# Fitting a minibinder to the ATP synthase epsilon chain

This site on the ATP synthase epsilon chain from Pseudomonadota poses a problem of mixed chemistry. Its strands and helices expose nonpolar side chains with arginines among them, so a binder has to cover greasy surface while leaving those charges either paired or in water.

The target sequence is: MRLRIVTPLSVVVDQDIDSLRAEDASGSFGILQGHAPFLTALAISIASWRKGEVEGFCALRGGVLTVSGGDSIAIATREAVIGTDLATLDREVLARFRADIDVERTEHVEGMRLQLNALRHMISHLQPRPDSGEFR

The starting design, a 72-residue minibinder, is: SIKGDIRFLKSYIMNEKAGERGVRRIARELGIKLNKKQVKEAAKEFRIGLMFILIELEEINEVMEEEEEENN

Structure prediction before any mutation:
């Protein structure tokens, strides 16, 4: 199955994998080939995957995970850091992510009204109109 | 409402056919022709963009709920 981990700036991971482990608010979970369609919000956590005997690790600053087609996993996240040392990722990278979120929440409110208006406008274009007889 | 928009967006992201229809509509408006494979690939990228929008909406909703609770 195919794993993609994407930030606003880049595709951080794009490879075939055998399995993935990730974490949401309910705890740790695993994804294998043939997993049902799924969408969840991820915790600040480390995702791990296997391909054969090789393991990969990625620290995630939250995000959203979806499974589609039974074999495609997509993770969208604000920040991702690949690493080979779980202790370093957990101790240093996840700690920084948690600190950054605290700062962002304090400052992010100031711009949220403008951002919300733009986002809701974009979403309105996805919705079918109940009556398509409006002005031409 | 924000919560209604979040529910709609989650439903849209989970519906692969909706994403493909959206891509076809956008391509038509831009005068771009796409074959079936190109539509599927573009829909994957479109879905990633929608997932980022969902991240932002959920954060905004969480902050607004915290403000309401503090005022109550």
């Amino acid at each position: 199955m195919r794993l993609r981990i994407v930030t606003p700036l880049s595709v951080v991971v794009d490879q075939d994998i055998d399995s993935l482990r990730a974490e949401d608010a309910s705890g740790s979970f695993g994804i294998l080939q043939g997993h049902a369609p799924f969408l969840t919000a991820l915790a600040i956590s480390i995702a791990s995957w296997r391909k054969g005997e090789v393991e990969g690790f990625c620290a995630l600053r939250g995000g959203v995970l979806t499974v589609s087609g039974g074999d495609s996993i997509a993770i969208a996240t604000r920040e991702a850091v690949i690493g080979t040392d779980l202790a370093t990722l957990d101790r240093e990278v996840l700690a920084r992510f948690r600190a950054d979120i605290d700062v962002e929440r304090t400052e992010h409110v100031e711009g949220m009204r403008l951002q919300l208006n733009a986002l809701r406008h974009m979403i309105s274009h996805l919705q079918p109109r109940p009556d398509s007889g409006e002005f031409r | 409402s924000i919560k209604g928009d979040i529910r709609f967006l989650k439903s849209y992201i989970m519906n692969e056919k909706a994403g493909e229809r959206g891509v076809r509509r956008i391509a038509r408006e831009l005068g771009i022709k796409l074959n079936k494979k190109q539509v599927k690939e573009a829909a994957k990228e479109f879905r990633i963009g929608l997932m980022f929008i969902l991240i932002e909406l959920e954060e905004i909703n969480e902050v607004m709920e915290e403000e309401e609770e503090e005022n109550n």

Every structure and outcome here is computed, and none rests on a binding measurement.

At the outset, binder helix 3 runs across the target's strands and on to its helical region, while helix 1 reaches both that region and the patch around target L39. Each step mutates the parent, meaning the best design so far, and is judged against it.

## Target L126 and the strand face

Step 1, F46->Y, is predicted to bind more tightly and becomes the parent. Binder F46, on helix 3, rests against target L126, whereas the tyrosine only grazes it. Binder L50 and I53 also lose nonpolar contacts, and binder R25 loses its hydrogen bond to the target H125 backbone. The hydroxyl may suit a partly exposed position, but the contacts do not explain the gain.

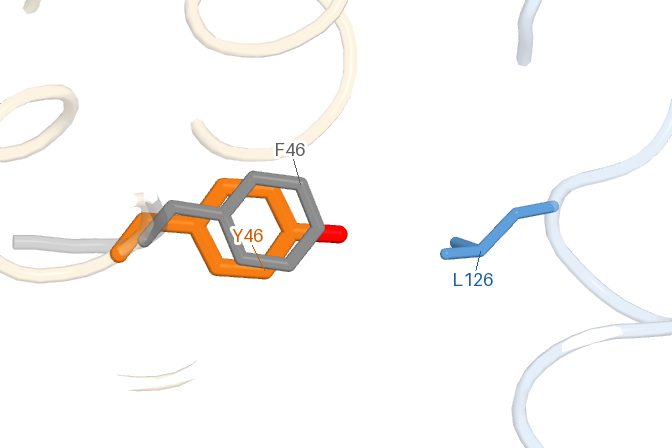
Close-up of F46->Y beside target L126, with the old side chain in gray, the new one in orange and the target in blue. These views use one predicted model apiece and draw its polar contacts as dashes; the text goes by what most predictions agree on, which may be fewer bonds.

Step 2 combines Y12->I with F52->L, for a large predicted loss. On helix 1, Y12 lies against target L126 and F135 and hydrogen-bonds to the R136 backbone; isoleucine keeps none of this. On helix 3, F52 covers target V6, T7, P8, A76 and T77, while leucine reaches only P8 and A76. Either missing ring could be responsible, and the parent keeps both.

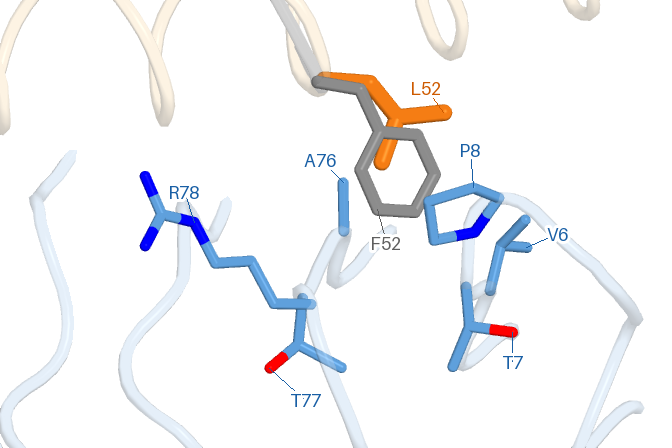
F52->L is shown with target V6, T7, P8, A76, T77 and R78.

In step 3, L9->I is expected to hurt and is dropped. This helix 1 leucine just brushes target I123, and the isoleucine just brushes L126, which tells us little. One possibility is that branching at the beta carbon fits the binder's own helix less well.

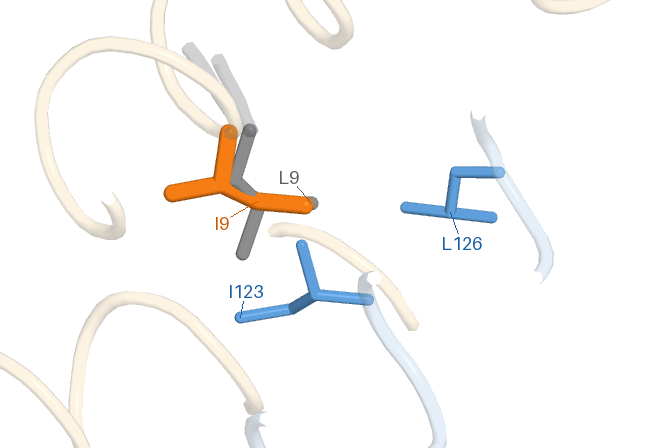
L9->I is shown near target I123 and L126.

Step 4, E45->Q, is predicted to bind more weakly, so the glutamate stays. From helix 3, E45 forms a salt bridge with target R4, which glutamine hardly reaches. Since the two side chains are nearly the same size, the missing charge is the likely cause, although binder M51 also slips off target L65 and binder I53 regains target I123.

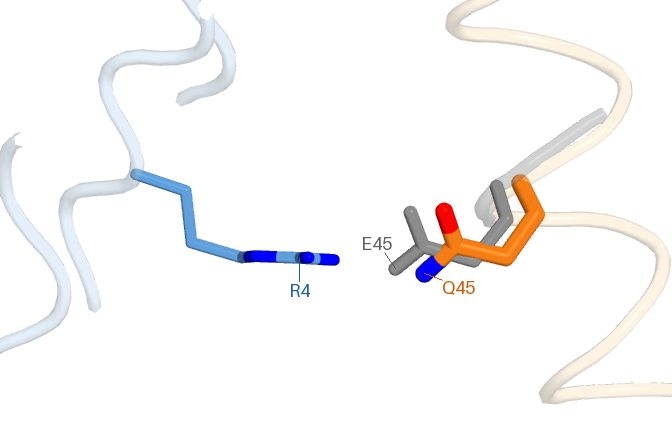
E45->Q is shown beside target R4.

Step 5 makes E58->L, a predicted gain that is carried forward. The helix 3 glutamate sits at the fringe of target A41, and leucine makes similarly light contact with A41 and V64. With no firm new contact, the benefit may come from taking an unpaired charge away from nonpolar surface.

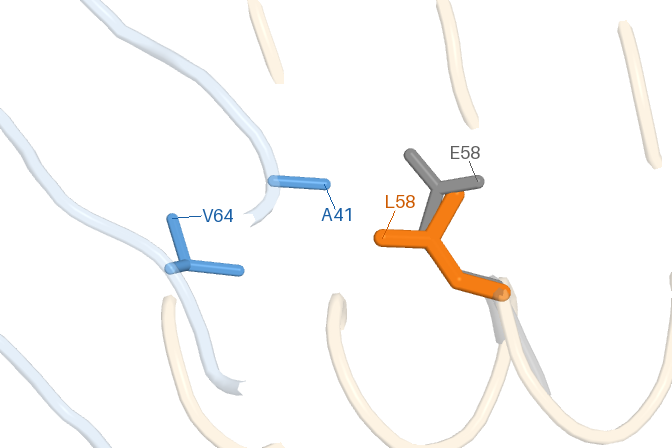
E58->L is shown with target A41 and V64.

## The strands around A76 and the L39 patch

With F52->V, step 6 is predicted to bind far more weakly. Where the phenylalanine spreads from target V6, T7 and P8 across to A76 and T77, valine only skims P8 and A76. Its binder neighbour I53 also loses target L119. Valine is nonpolar but apparently too short for this surface, and F52 stays.

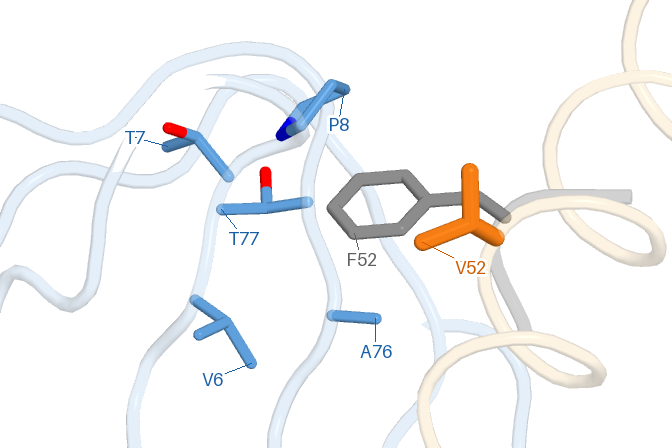
F52->V is shown against target V6, T7, P8, A76 and T77.

Step 7 pairs M14->W with F52->M and is expected to hurt badly, so neither is kept. Tryptophan on helix 1 meets the same target residues as M14, namely P37, F38 and L39. Methionine at 52 retains the ring's partners except T77, which binder I55 picks up, while binder L54 loses target L39. A flexible chain may be a poor substitute for a flat ring, or the tryptophan may crowd its patch; this step cannot separate the two.

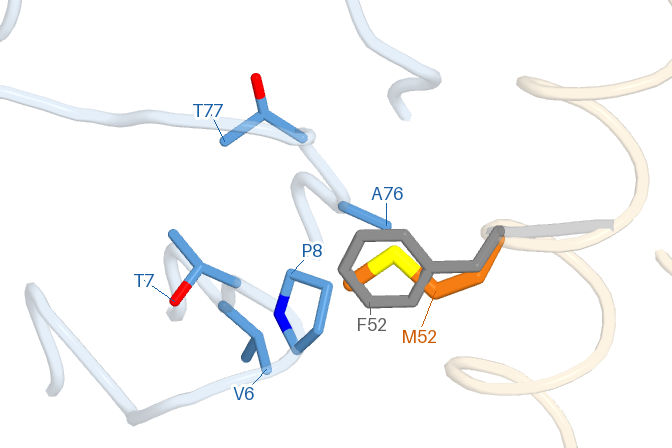
F52->M is shown against target V6, T7, P8, A76 and T77.

Step 8, M51->E, brings a large predicted loss and is discarded. From helix 3, M51 lies across target V64, L65 and T66 on one strand and A74, I75 and A76 on another. Glutamate keeps V64 and hydrogen-bonds to T66, probably too little to repay the lost packing and the cost of stripping water from a carboxylate.

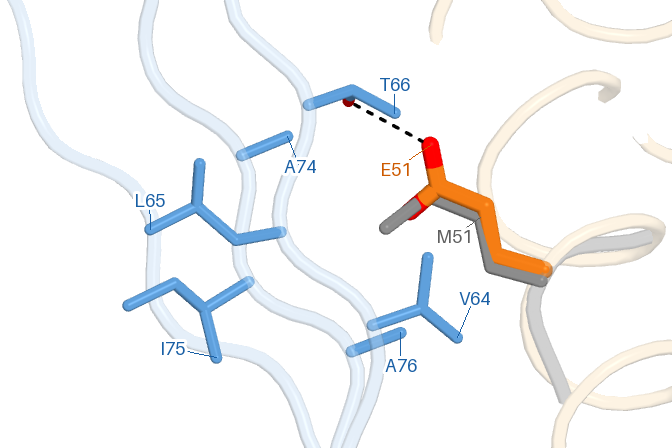
M51->E is shown over target V64, L65, T66, A74, I75 and A76.

In step 9, R47->Y and L50->G together are predicted to weaken binding greatly, leaving the parent unchanged. Tyrosine gives up the arginine's hydrogen bond to target S68, and glycine gives up a faint contact with target L126. Some contacts form elsewhere, but the bridge from binder E45 to target R4 goes, as does packing by binder L54 and L57. Glycine may loosen helix 3, though its share of the loss is unknown.

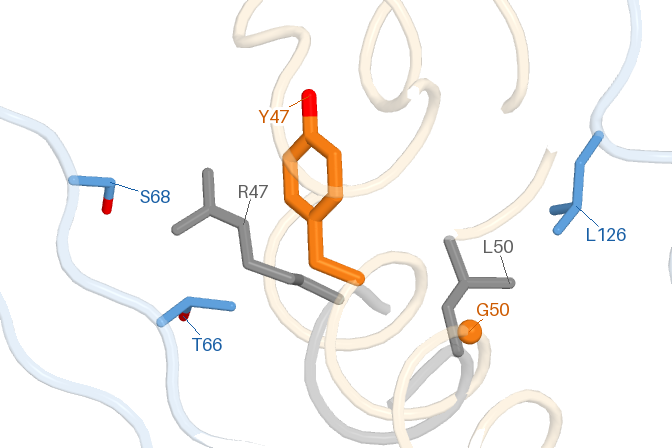
R47->Y and L50->G are shown with target T66, S68 and L126.

Step 10 tries I13->N, and the predicted loss is large. The helix 1 isoleucine sits against target L39, which asparagine scarcely meets, and binder M14 comes away from target F38. New contacts with target I123 and L126 do not make up for it. An amide is presumably a poor partner for this greasy patch, and I13 is retained.

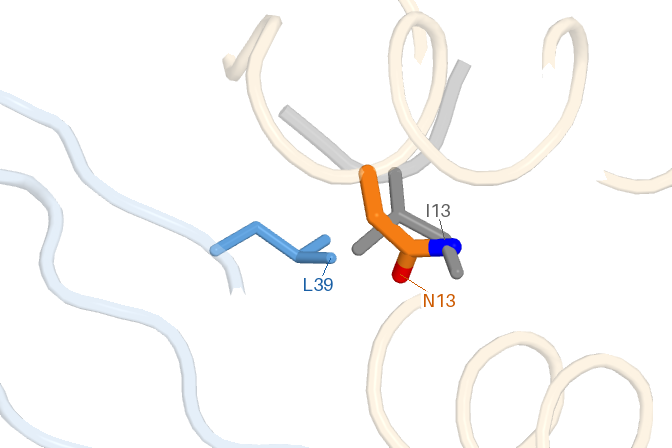
I13->N is shown beside target L39.

## The target's helical region and tail

Step 11 introduces N15->S and G19->L; the design is predicted to bind more tightly and becomes the parent. In the loop after helix 1, N15 has no lasting target contact, whereas serine lies against F135 in the target's C-terminal tail. Position 19, on helix 2, stays off the target before and after. Binder Y12 engages target R136 and binder M14 reaches target T66, while binder I53 leaves target L119 and binder E59 loses its bridge to target R78. Serine may make room for the tail and leucine may steady its helix, but neither is tested alone.

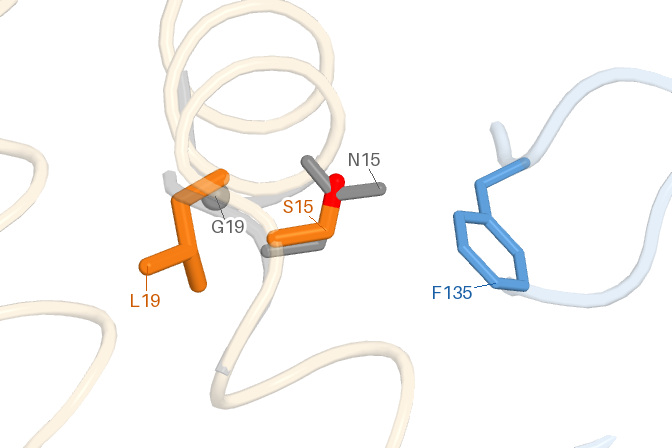
N15->S and G19->L are shown with target F135.

Step 12, V63->L, leaves predicted binding about the same and is not adopted. Late in helix 3, either side chain rests on target R105 and M112. Binder E59 regains its bridge to target R78 while some packing is lost elsewhere, which looks like an even trade.

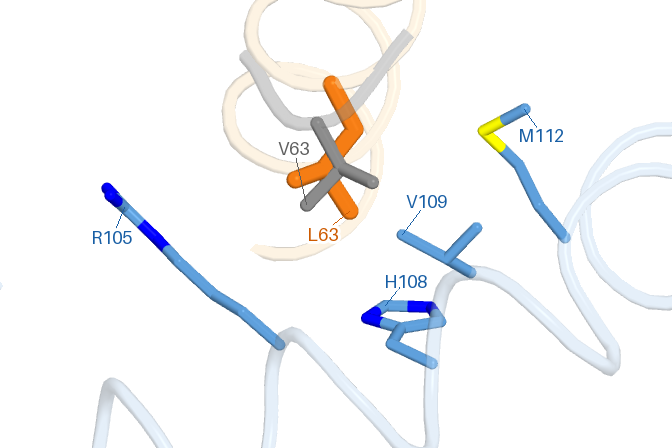
V63->L is shown with target R105, H108, V109 and M112.

In step 13, V63->Y makes essentially no predicted difference, so valine remains. Tyrosine keeps target M112 and exchanges R105 for V109. Taken with leucine, this suggests a position that has room for a larger side chain but does not reward one.

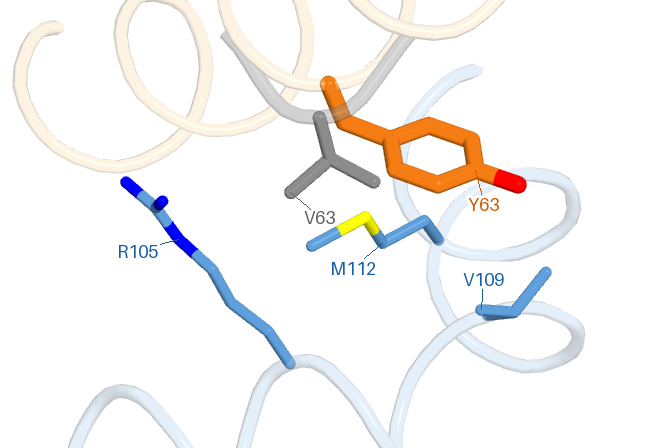
V63->Y is shown with target R105, V109 and M112.

Step 14 joins L9->F to R21->L, a combination that is expected to hurt and is set aside. Phenylalanine makes firmer contact with target I123 than L9 does. However, R21 on helix 2 forms a salt bridge with target E134, hydrogen-bonds to the F135 backbone and lies along R136, and leucine does none of this. Binder F8 and Y12 also lose F135. Release of the tail is a plausible cause, although F9 could contribute.

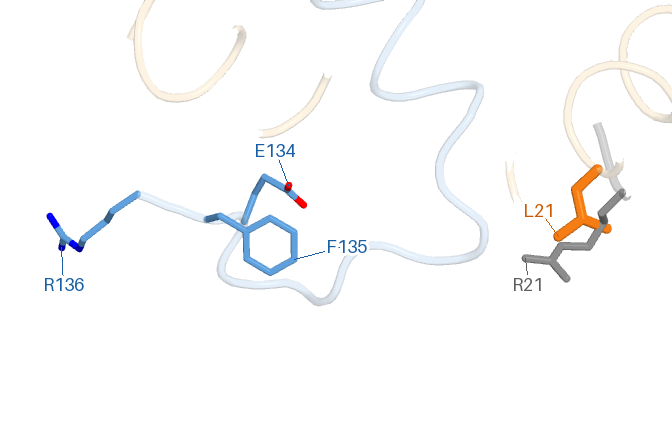
R21->L is shown with target E134, F135 and R136.

## The strand face and target F135

Step 15, M51->V, is predicted to bind much more weakly, and methionine stays. Valine holds only target V64 and A76 out of the broad methionine footprint, and binder F8 and Y12 lose tail contacts. Since both valine and glutamate fare badly here, the position seems to need nonpolar character and reach together.

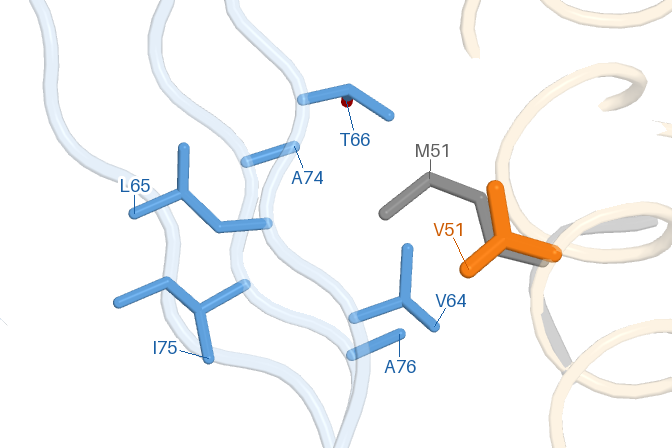
M51->V is shown over target V64, L65, T66, A74, I75 and A76.

For step 16, Y12->G gives a predicted loss and is not kept. Tyrosine contacts target L126, F135 and R136 and hydrogen-bonds to the R136 backbone, while glycine retains only a trace of contact with L126. Binder F8 and S15 lose F135 too, suggesting that the ring helps organize the tail. Glycine may also destabilize helix 1.

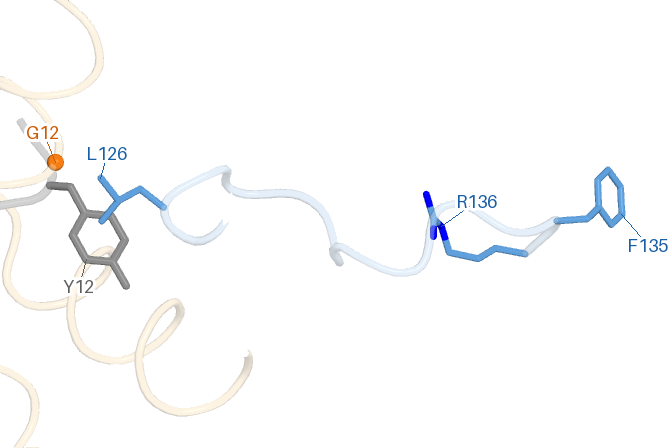
Y12->G is shown with target L126, F135 and R136.

Step 17 makes E45->Y, which is expected to hurt, so the parent stands. The salt bridge to target R4 disappears, tyrosine finds no stable partner, and binder F8 and Y12 again lose tail contacts. As with glutamine, the simplest reading is that R4 favors a negative charge opposite it.

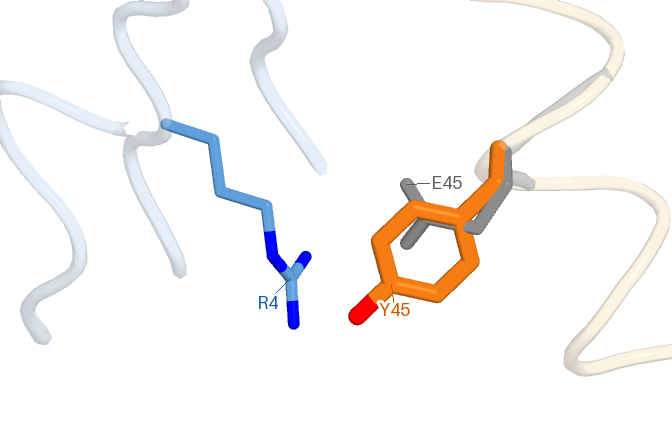
E45->Y is shown beside target R4.

Step 18 combines S15->V with Y46->I, for a large predicted loss, and neither is adopted. Valine loses the serine's contact with target F135, and isoleucine loses the tyrosine's light touch on target L126. Binder F8 and Y12 let go of F135 as well, but that also happens in milder losses, so the contacts explain the size of this one poorly. Either mutation could be the main cause.

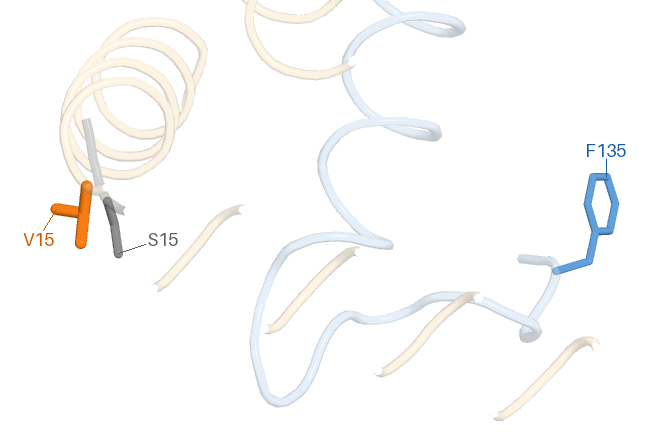
S15->V is shown beside target F135.

## The whole interface

The best design is the parent from step 11, carrying N15->S, G19->L, F46->Y and E58->L. It is predicted to bind far more tightly than the start, and its interface is modelled with confidence.

Its sequence is: SIKGDIRFLKSYIMSEKALERGVRRIARELGIKLNKKQVKEAAKEYRIGLMFILIELLEINEVMEEEEEENN

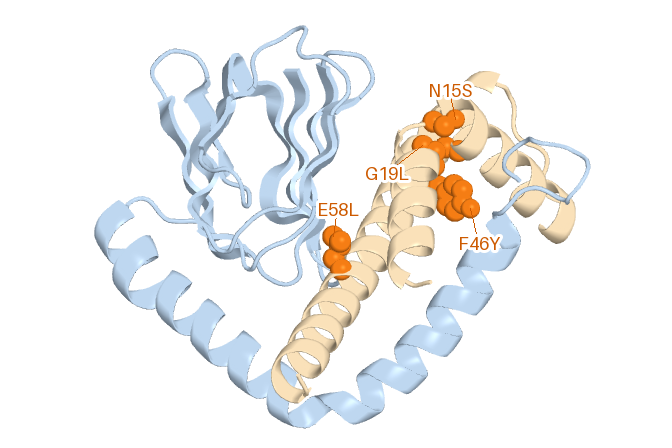
The whole final complex is shown with the target in pale blue, the binder in pale orange and the side chains that differ from the start as orange spheres.

The predictions favor a binder that covers the target's strands with well-fitted nonpolar side chains. The clearest cases are a long methionine at binder position 51, a phenylalanine ring at 52 and an isoleucine at 13 against target L39. Beside this core they favor a negative charge at 45 facing target R4, and leucine over glutamate at 58. Tyrosine is preferred to phenylalanine at 46, for reasons the contacts leave open, while 63 accepts valine, leucine or tyrosine about equally.

Toward the target's tail, they favor tyrosine at binder position 12. Serine at 15, leucine at 19 and arginine at 21 are supported only by paired mutations. The tail contacts also shift with distant mutations, so they deserve less trust than those on the strands.

The changes to avoid, on these predictions, are short side chains at 51 or 52, polar ones at 13 or 51, loss of the charge at 45, isoleucine at 9, glycine at 12, and the pairing of tyrosine at 47 with glycine at 50. On the strand face, a nonpolar side chain appears to earn its place only when it also has the length and shape to cover the surface beneath it.